Q: What surface does this minibinder cover on its target, the surface-adhesin protein E-like domain-containing protein from Curvibacter?

The target is MHLKKICLATVLVAASTGALAEWFKVSEGEADGGYRIYLDPKSVRKTASKAKVWTMTDYTEYQSTPGGVQYKSILAQHEYDCKEGIWRTVLLTAYRQGMLDGRVVHTEKEPSSWAPVIPDTSADVKFKLVCKYL

The starting binder is SDLEELLDRILTEFRVRYLRPPSSRASIDPADQDEAFAFLDEVSDFIKANPDKSDEEILRAVAEKLKSSSLSLESKLLILFIAYVQLVRRRQ

A model of the two together, with the target as the first chain:
Amino acid sequence: MHLKKICLATVLVAASTGALAEWFKVSEGEADGGYRIYLDPKSVRKTASKAKVWTMTDYTEYQSTPGGVQYKSILAQHEYDCKEGIWRTVLLTAYRQGMLDGRVVHTEKEPSSWAPVIPDTSADVKFKLVCKYL
Amino acid sequence: SDLEELLDRILTEFRVRYLRPPSSRASIDPADQDEAFAFLDEVSDFIKANPDKSDEEILRAVAEKLKSSSLSLESKLLILFIAYVQLVRRRQ
């Protein structure tokens, strides 16, 4: 089904061009050799007190998964409970190169445990943007 | 939409006005974050206080206020986009 795969991939790429994430840098830091965190404001979806958003982390240096596989960028869907001030990652995909380039090297589909949003961290910046302004 | 087209023009005007390459050290330091969030509070309050102003009037007013701001280009673009999202949502 070569033609169907090409059409599906082409449709996803063409639809992605029309619905591509608009990555806005919202934080950065020096840990792990340097990183930049991006958020896609159009991806925010709210249900009751909860909100989901797509984010991307772009590392300057290669990072390692627990299994020892190297990656340089992360696409993640985070979920916030805007009332309780807690958050979790519900989907995570690690990419070999920066800015979601190269091959997928790891995908985590199991949601993480809920964790508190710690004040004055990158999580707090994302929480405020998602829960208060978006 | 007409509002989305206006946003695109305004974003383009900001990029042209700041005829400098993006800083290779582009960062959102804590001081810029505080100023950016304070500006966002003003934008949110302005939108809430003016339910009868057109979306276009509000977006242009936000853009004018940003021109005199010391915020980074990246913060200005983000704030404009957030204002646009808030305007779209108030139509609900």

A: It covers a strand around target Phe24, a helical patch at Pro41 and Lys42, and the chain's end from Val125 to Leu134, mainly using its own second and fourth helices. All structures and outcomes here are computed, not measured.

Q: Binder loop residue Ile28 grazes the target strand, Leu40 rests on target Tyr133, and Gln86 hydrogen-bonds to that tyrosine's backbone. What happens to binding with I28Y+L40K+Q86A?

A: Predicted binding falls sharply, and no reliable pose emerges. Placing a charge at a hydrophobic contact may contribute, but the edits aren't separated.

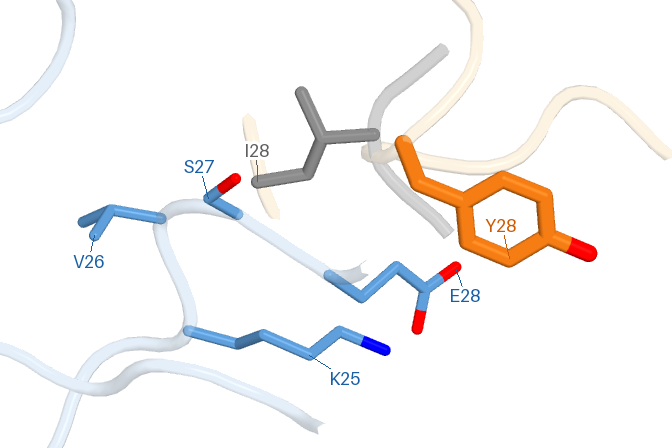
I28Y overlaid on the earlier pose near target Lys25 to Glu28, with the old side chain gray, the new orange and target residues blue. In every panel, a dashed line is a polar contact in that particular model; the discussion ignores those that don't recur across predictions.

Q: Binder Glu4 forms a salt bridge with target Lys42, and Gln33 brushes target Val125. Is E4Q+Q33M likely to gain or lose affinity?

A: Neither; predicted affinity holds. Gln4 loses the bridge, suggesting it is dispensable, and Met33 only skims target Val26 and Val125. The start remains the running best.

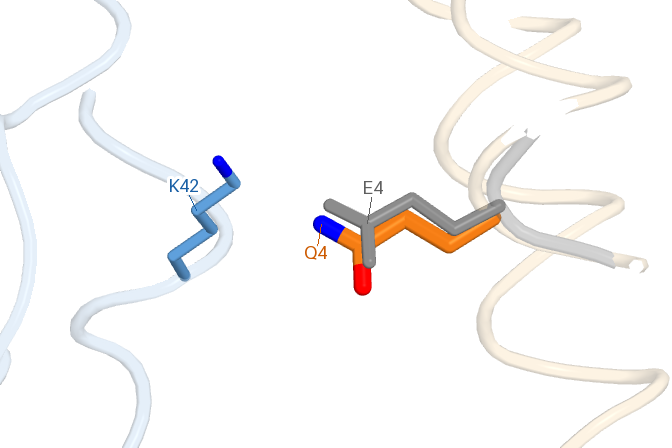
E4Q beside target Lys42.

Q: What would you expect from E4D+L40F, at the positions touching target Lys42 and Tyr133?

A: Weaker predicted binding. The pose is too uncertain to show whether the shorter acid or the bulkier ring is responsible.

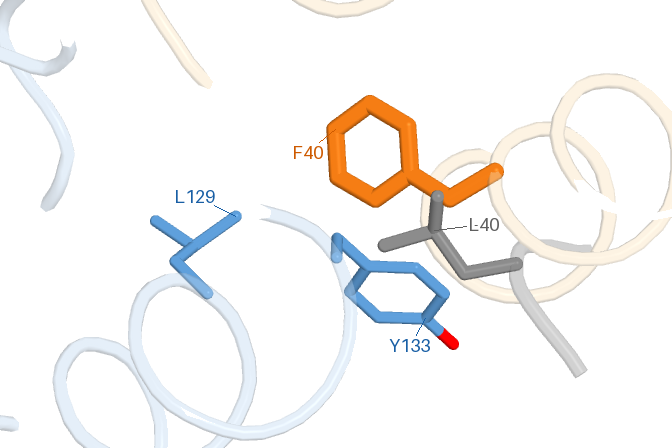
L40F beside target Leu129 and Tyr133.

Q: Any binding penalty from R9E+I28F? Binder Arg9, in the first helix, has no steady partner, while Ile28 grazes the strand.

A: None; it's a predicted bonus, and the new running best. The pose shifts, and binder Phe28 lies along target Lys25, Val26, Ser27 and Glu28. Its broad ring plausibly covers the strand better, though Glu9, still without a partner, may contribute.

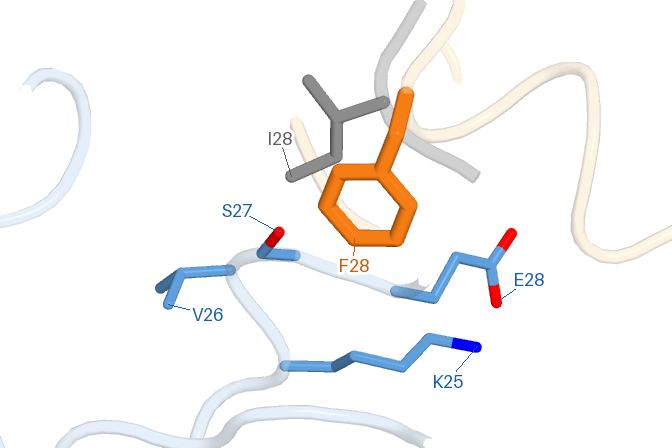
I28F near target Lys25 to Glu28, with the old binder overlaid on the new pose.

Q: Binder Glu4 pairs with target Lys42, Asp8 has no stable contact, and Leu77 leans on target Phe24. What happens with E4P+D8R+L77V?

A: Modelled binding decreases. Val77 keeps its contact, but the pose moves, Pro4 and Arg8 lack partners, and binder Phe28 loses target Lys25. Proline may disturb the first helix.

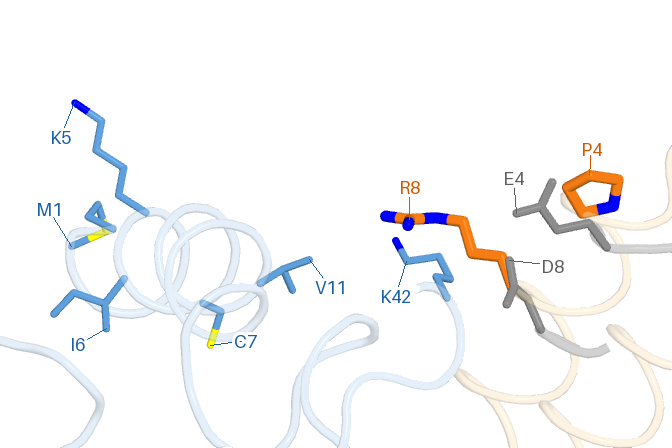
D8R and E4P with target Lys5, Ile6, Cys7 and Lys42.

Q: Binder Asp8, Tyr18 and Arg91 all lack steady target contacts. Does D8Y+Y18A+R91N gain or lose affinity?

A: It is predicted to gain, becoming the running best. Tyr8 rests against target Glu22 and hydrogen-bonds to it and Lys42. Ala18 and Asn91 stay uninvolved, so the tyrosine's ring and hydroxyl are the likeliest explanation, though unproven.

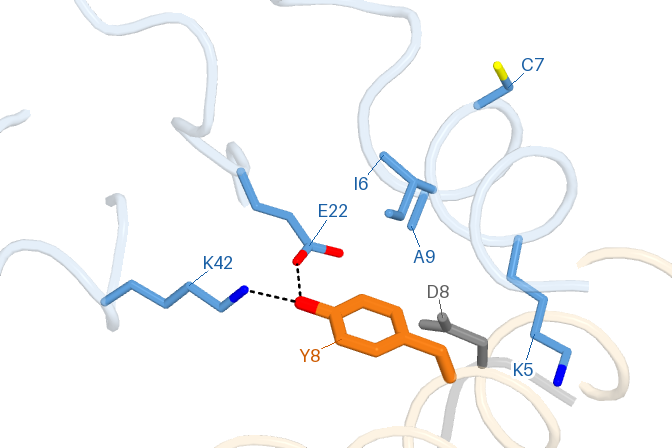
D8Y with target Glu22 and Lys42.

Q: Binder Leu78 contacts target Phe24 and Leu129. Arg89 hydrogen-bonds to the backbone of target Leu134, close to the similarly charged Lys46. What should L78M+R89F do?

A: Greatly weaken predicted binding. Met78 keeps only Phe24, and Phe89 touches Leu134 without the hydrogen bond. The binder shifts, gaining contacts through its Arg25 and Ala26 while Phe28 loses most of the strand, apparently a poor trade.

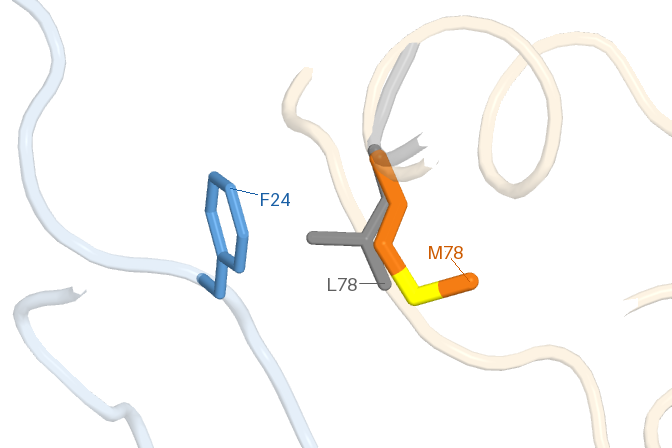
L78M near target Phe24, with the old binder overlaid on the new pose.

Q: Any penalty from Q33D+R89P? Binder Gln33 skims target Val26 and Val125, and Arg89 holds target Leu134.

A: Yes, a predicted penalty. In an altered pose, Asp33 brushes Val125 and Pro89 has no partner. Proline cannot donate that hydrogen bond and may distort the fourth helix.

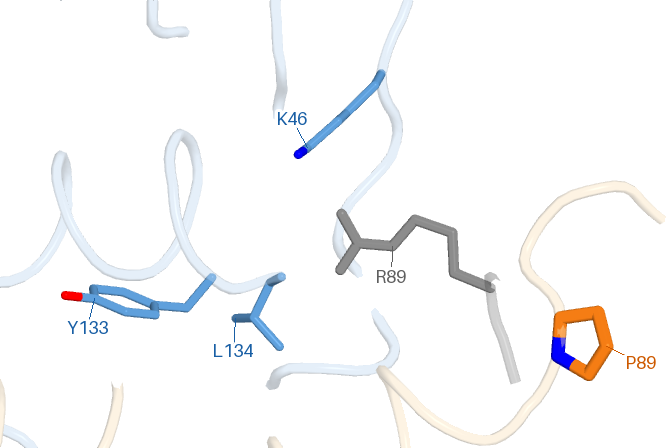
R89P with target Lys46, Tyr133 and Leu134.

Q: Binder Leu40 and Gln86 both engage target Tyr133. What happens with L40Y+Q86D?

A: Computed binding stays put, as does the running best. Tyr40 adds target Leu129, but Asp86 loses the hydrogen bond and binder Asp41 loses its bridge to target Lys132. Gains and losses may cancel.

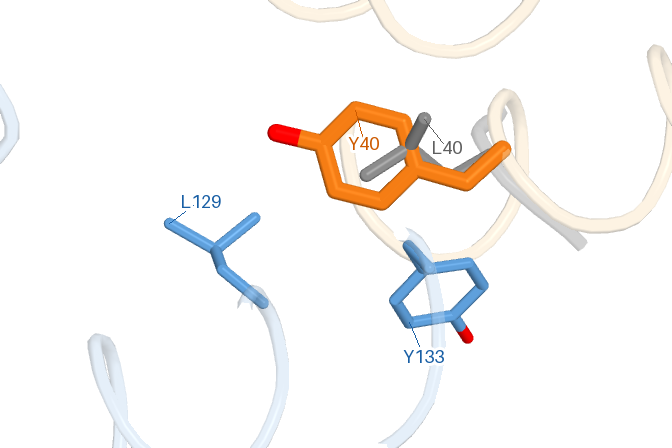
L40Y beside target Leu129 and Tyr133.

Q: Binder Glu4 bridges to target Lys42, and Phe28 covers the strand. Does E4D+F28L gain or lose affinity?

A: It is expected to lose. The binder moves, Asp4 lacks the bridge, and Leu28 retains only target Val26. Leucine seems too small to span this surface.

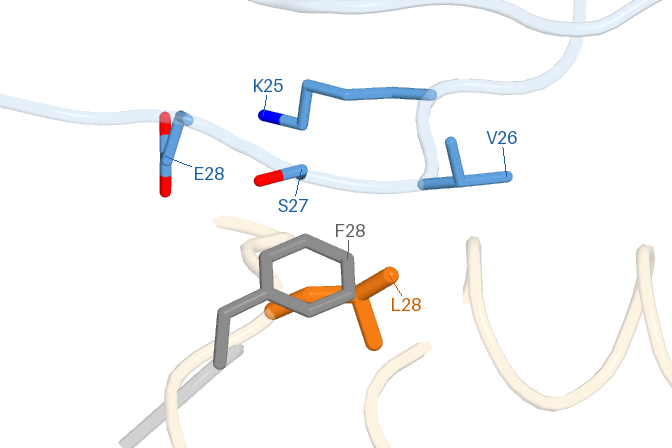
F28L beside target Lys25 to Glu28.

Q: Binder Tyr8 bonds to target Glu22 and Lys42, Glu9 lacks a partner, and Arg89 bonds to target Leu134. What would Y8F+E9Q+R89N do?

A: Weaken binding, in the prediction. The pose changes, Gln9 stays unengaged, and Phe8 and Asn89 merely graze Glu22 and Leu134 respectively. The missing hydrogen bonds probably matter.

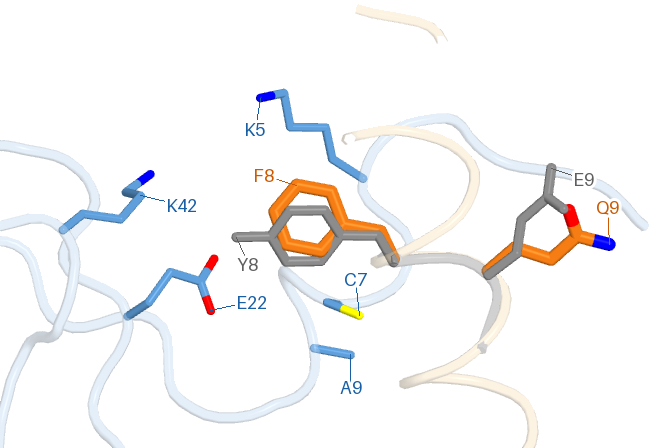
Y8F and E9Q with target Glu22 and Lys42.

Q: Any penalty from Y8F+E74V+L78R? Besides Tyr8's bonds, this involves binder Glu74's salt bridge to target Lys25 and Leu78's contacts with target Phe24 and Leu129.

A: Yes, a large predicted one, with no dependable pose. Removing polar partners while putting a charge against a hydrophobic patch could explain it.

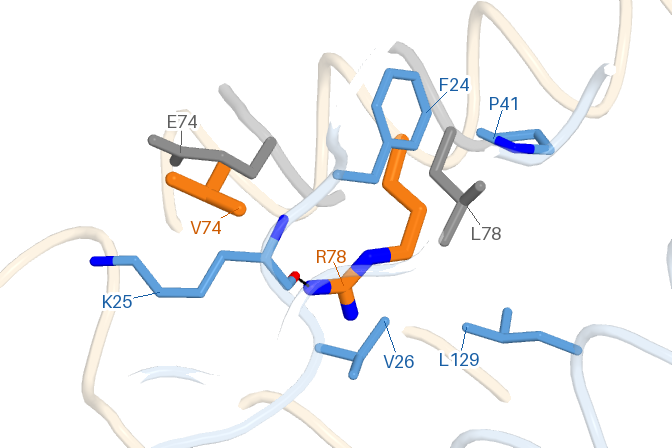
L78R and E74V with target Phe24, Lys25 and Leu129.

Q: Binder Phe28 covers the strand, Glu74 pairs with target Lys25, and Phe81 meets target Phe24, Pro41 and Lys42. What happens with F28L+E74F+F81L?

A: Predicted binding drops steeply, and the binder cannot be placed with confidence. Giving up two contacting rings and a salt bridge is presumably too much.

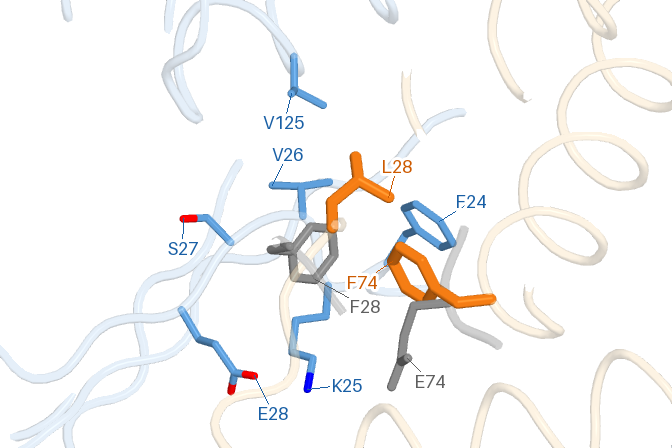
F28L and E74F with target Phe24 to Glu28 and Val125.

Q: Binder Thr12 has no steady contact, while Glu74 holds target Lys25. Does T12E+E74D gain or lose affinity?

A: A gain is predicted, making this the running best. Asp74 keeps the same packing and salt bridge, and Glu12 finds no partner, so the contacts don't explain it.

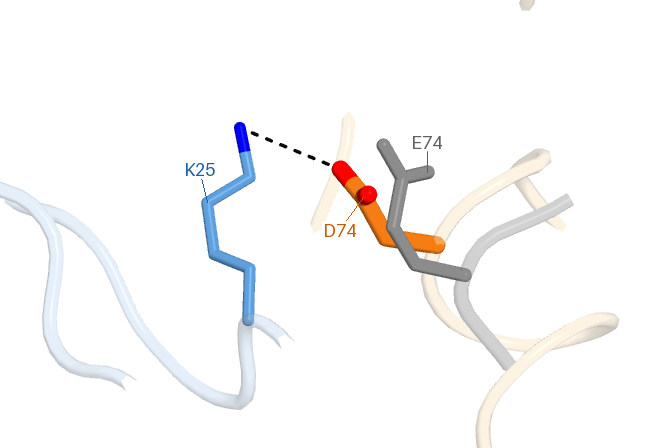
E74D beside target Lys25.

Q: What would you expect from E5A+I10L+P21S? These binder positions, in the first helix and a loop, make no lasting target contact.

A: Stronger predicted binding, and this design becomes the running best. The new residues make no steady contact either, so any effect is presumably indirect.

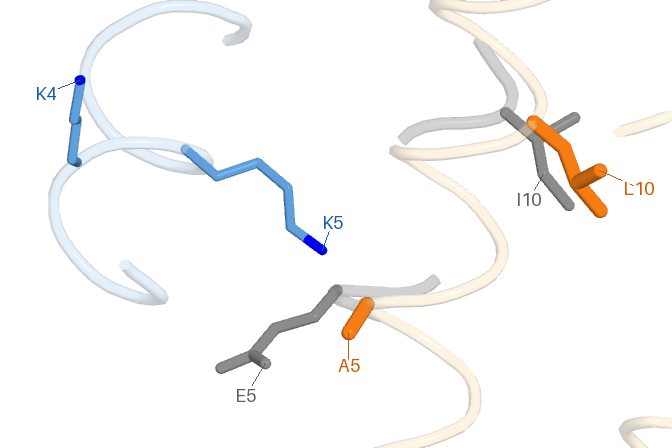
E5A and I10L with target Lys4 and Lys5.

Q: Any penalty from Y8F+F28Y? Binder Tyr8 now bonds to target Glu22, and Phe28 covers target Lys25 to Ser27.

A: Yes, modelled binding weakens. Phe8 touches Glu22 without the hydrogen bond, and Tyr28 contacts only target Glu28. Either removing one hydroxyl or adding the other could be responsible.

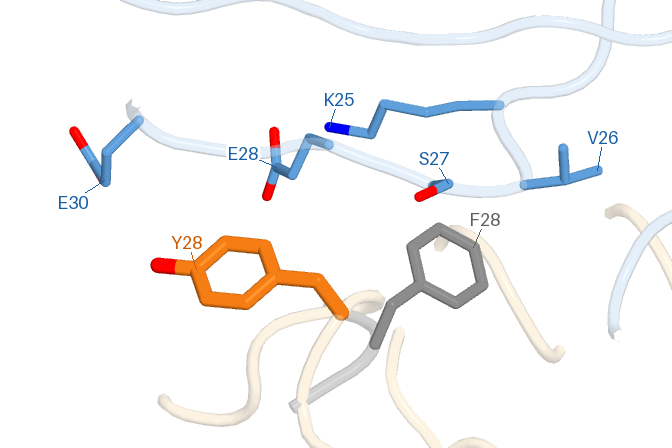
F28Y with target Lys25 to Glu28 and Glu30.

Q: Binder Leu7 lacks a partner, Leu11 touches target Phe24, and Val85 touches target Leu134. What happens with L7K+L11M+V85L?

A: Predicted binding is about level, so the running best stands. Lys7 brushes target Glu22, Met11 keeps Phe24, and Leu85 switches to target Pro41. Binder Glu4's bridge disappears, again without apparent cost.

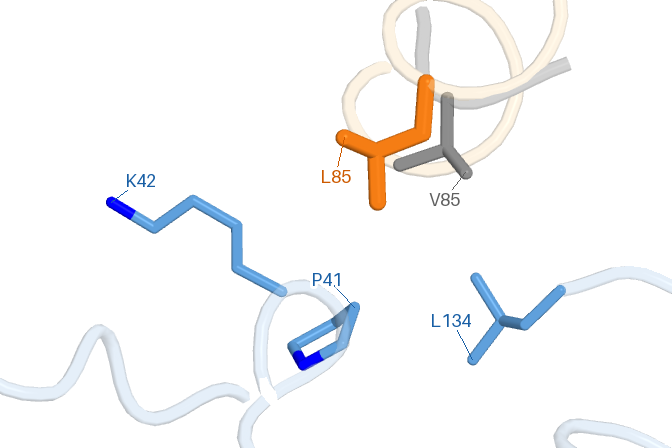
V85L with target Pro41, Lys42 and Leu134.

Q: Binder Asp74 pairs with target Lys25, Leu78 now meets target Val26 and Leu129, and Arg89 bonds to target Leu134. Does D74T+L78I+R89D gain or lose affinity?

A: It is predicted to lose. The pose shifts, Thr74 only skims Lys25, Ile78 moves to target Phe24, and Asp89 has no partner. The lost contacts seem to outweigh any relief of repulsion from target Lys46.

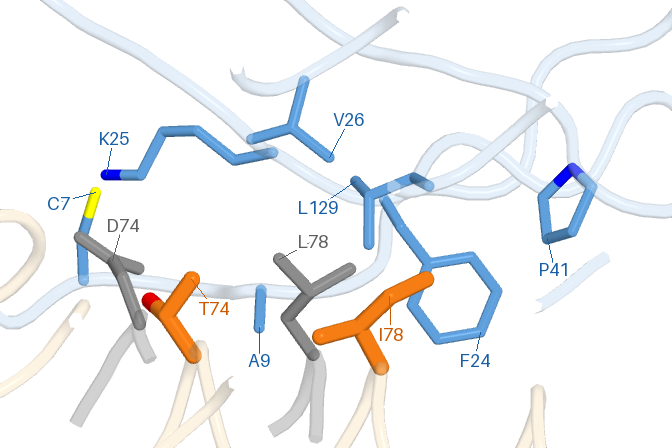
L78I and D74T with target Phe24, Lys25, Val26 and Leu129.

Q: Which design is best overall?

A: The one combining R9E+I28F, D8Y+Y18A+R91N, T12E+E74D and E5A+I10L+P21S. It is predicted to bind far better than the start, with a confidently modelled interface.

Its sequence is SDLEALLYELLEEFRVRALRSPSSRASFDPADQDEAFAFLDEVSDFIKANPDKSDEEILRAVAEKLKSSSLSLDSKLLILFIAYVQLVRRNQ

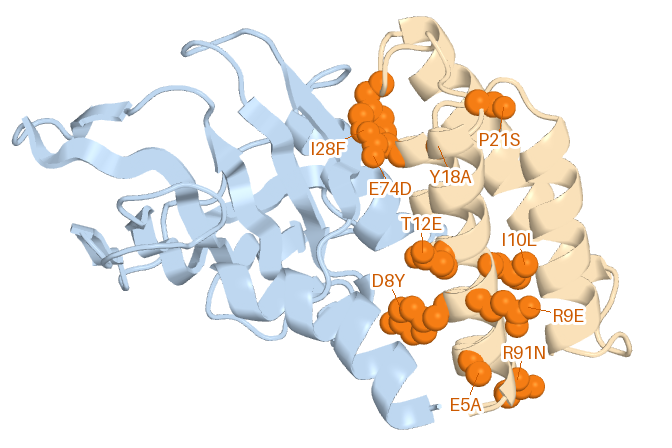
The final complex, with the target pale blue, the binder pale orange and side chains that differ from the start as orange spheres.

Q: What does this target want from a binder?

A: The predictions favor a hydrophobic centre. Binder Phe37, Leu40, Leu78, Ile82 and Val85 cover the target's last helix and Leu134, while binder Leu11, Leu77 and Phe81 surround target Phe24. At binder position 28, phenylalanine covers the strand more fully than isoleucine, leucine or tyrosine.

Around that centre, they favor polar partners: Tyr8 for target Glu22, an acid at 74 for target Lys25, and Arg89 for the backbone of target Leu134. Binder Asp41 engages target Lys132 and Tyr133, though, like Phe37 and Ile82, it is never edited.

They disfavor removing Tyr8's hydroxyl or the charge at 74, and replacing Phe28, Leu78 or Arg89. Every design combines edits, so each of these preferences remains an inference.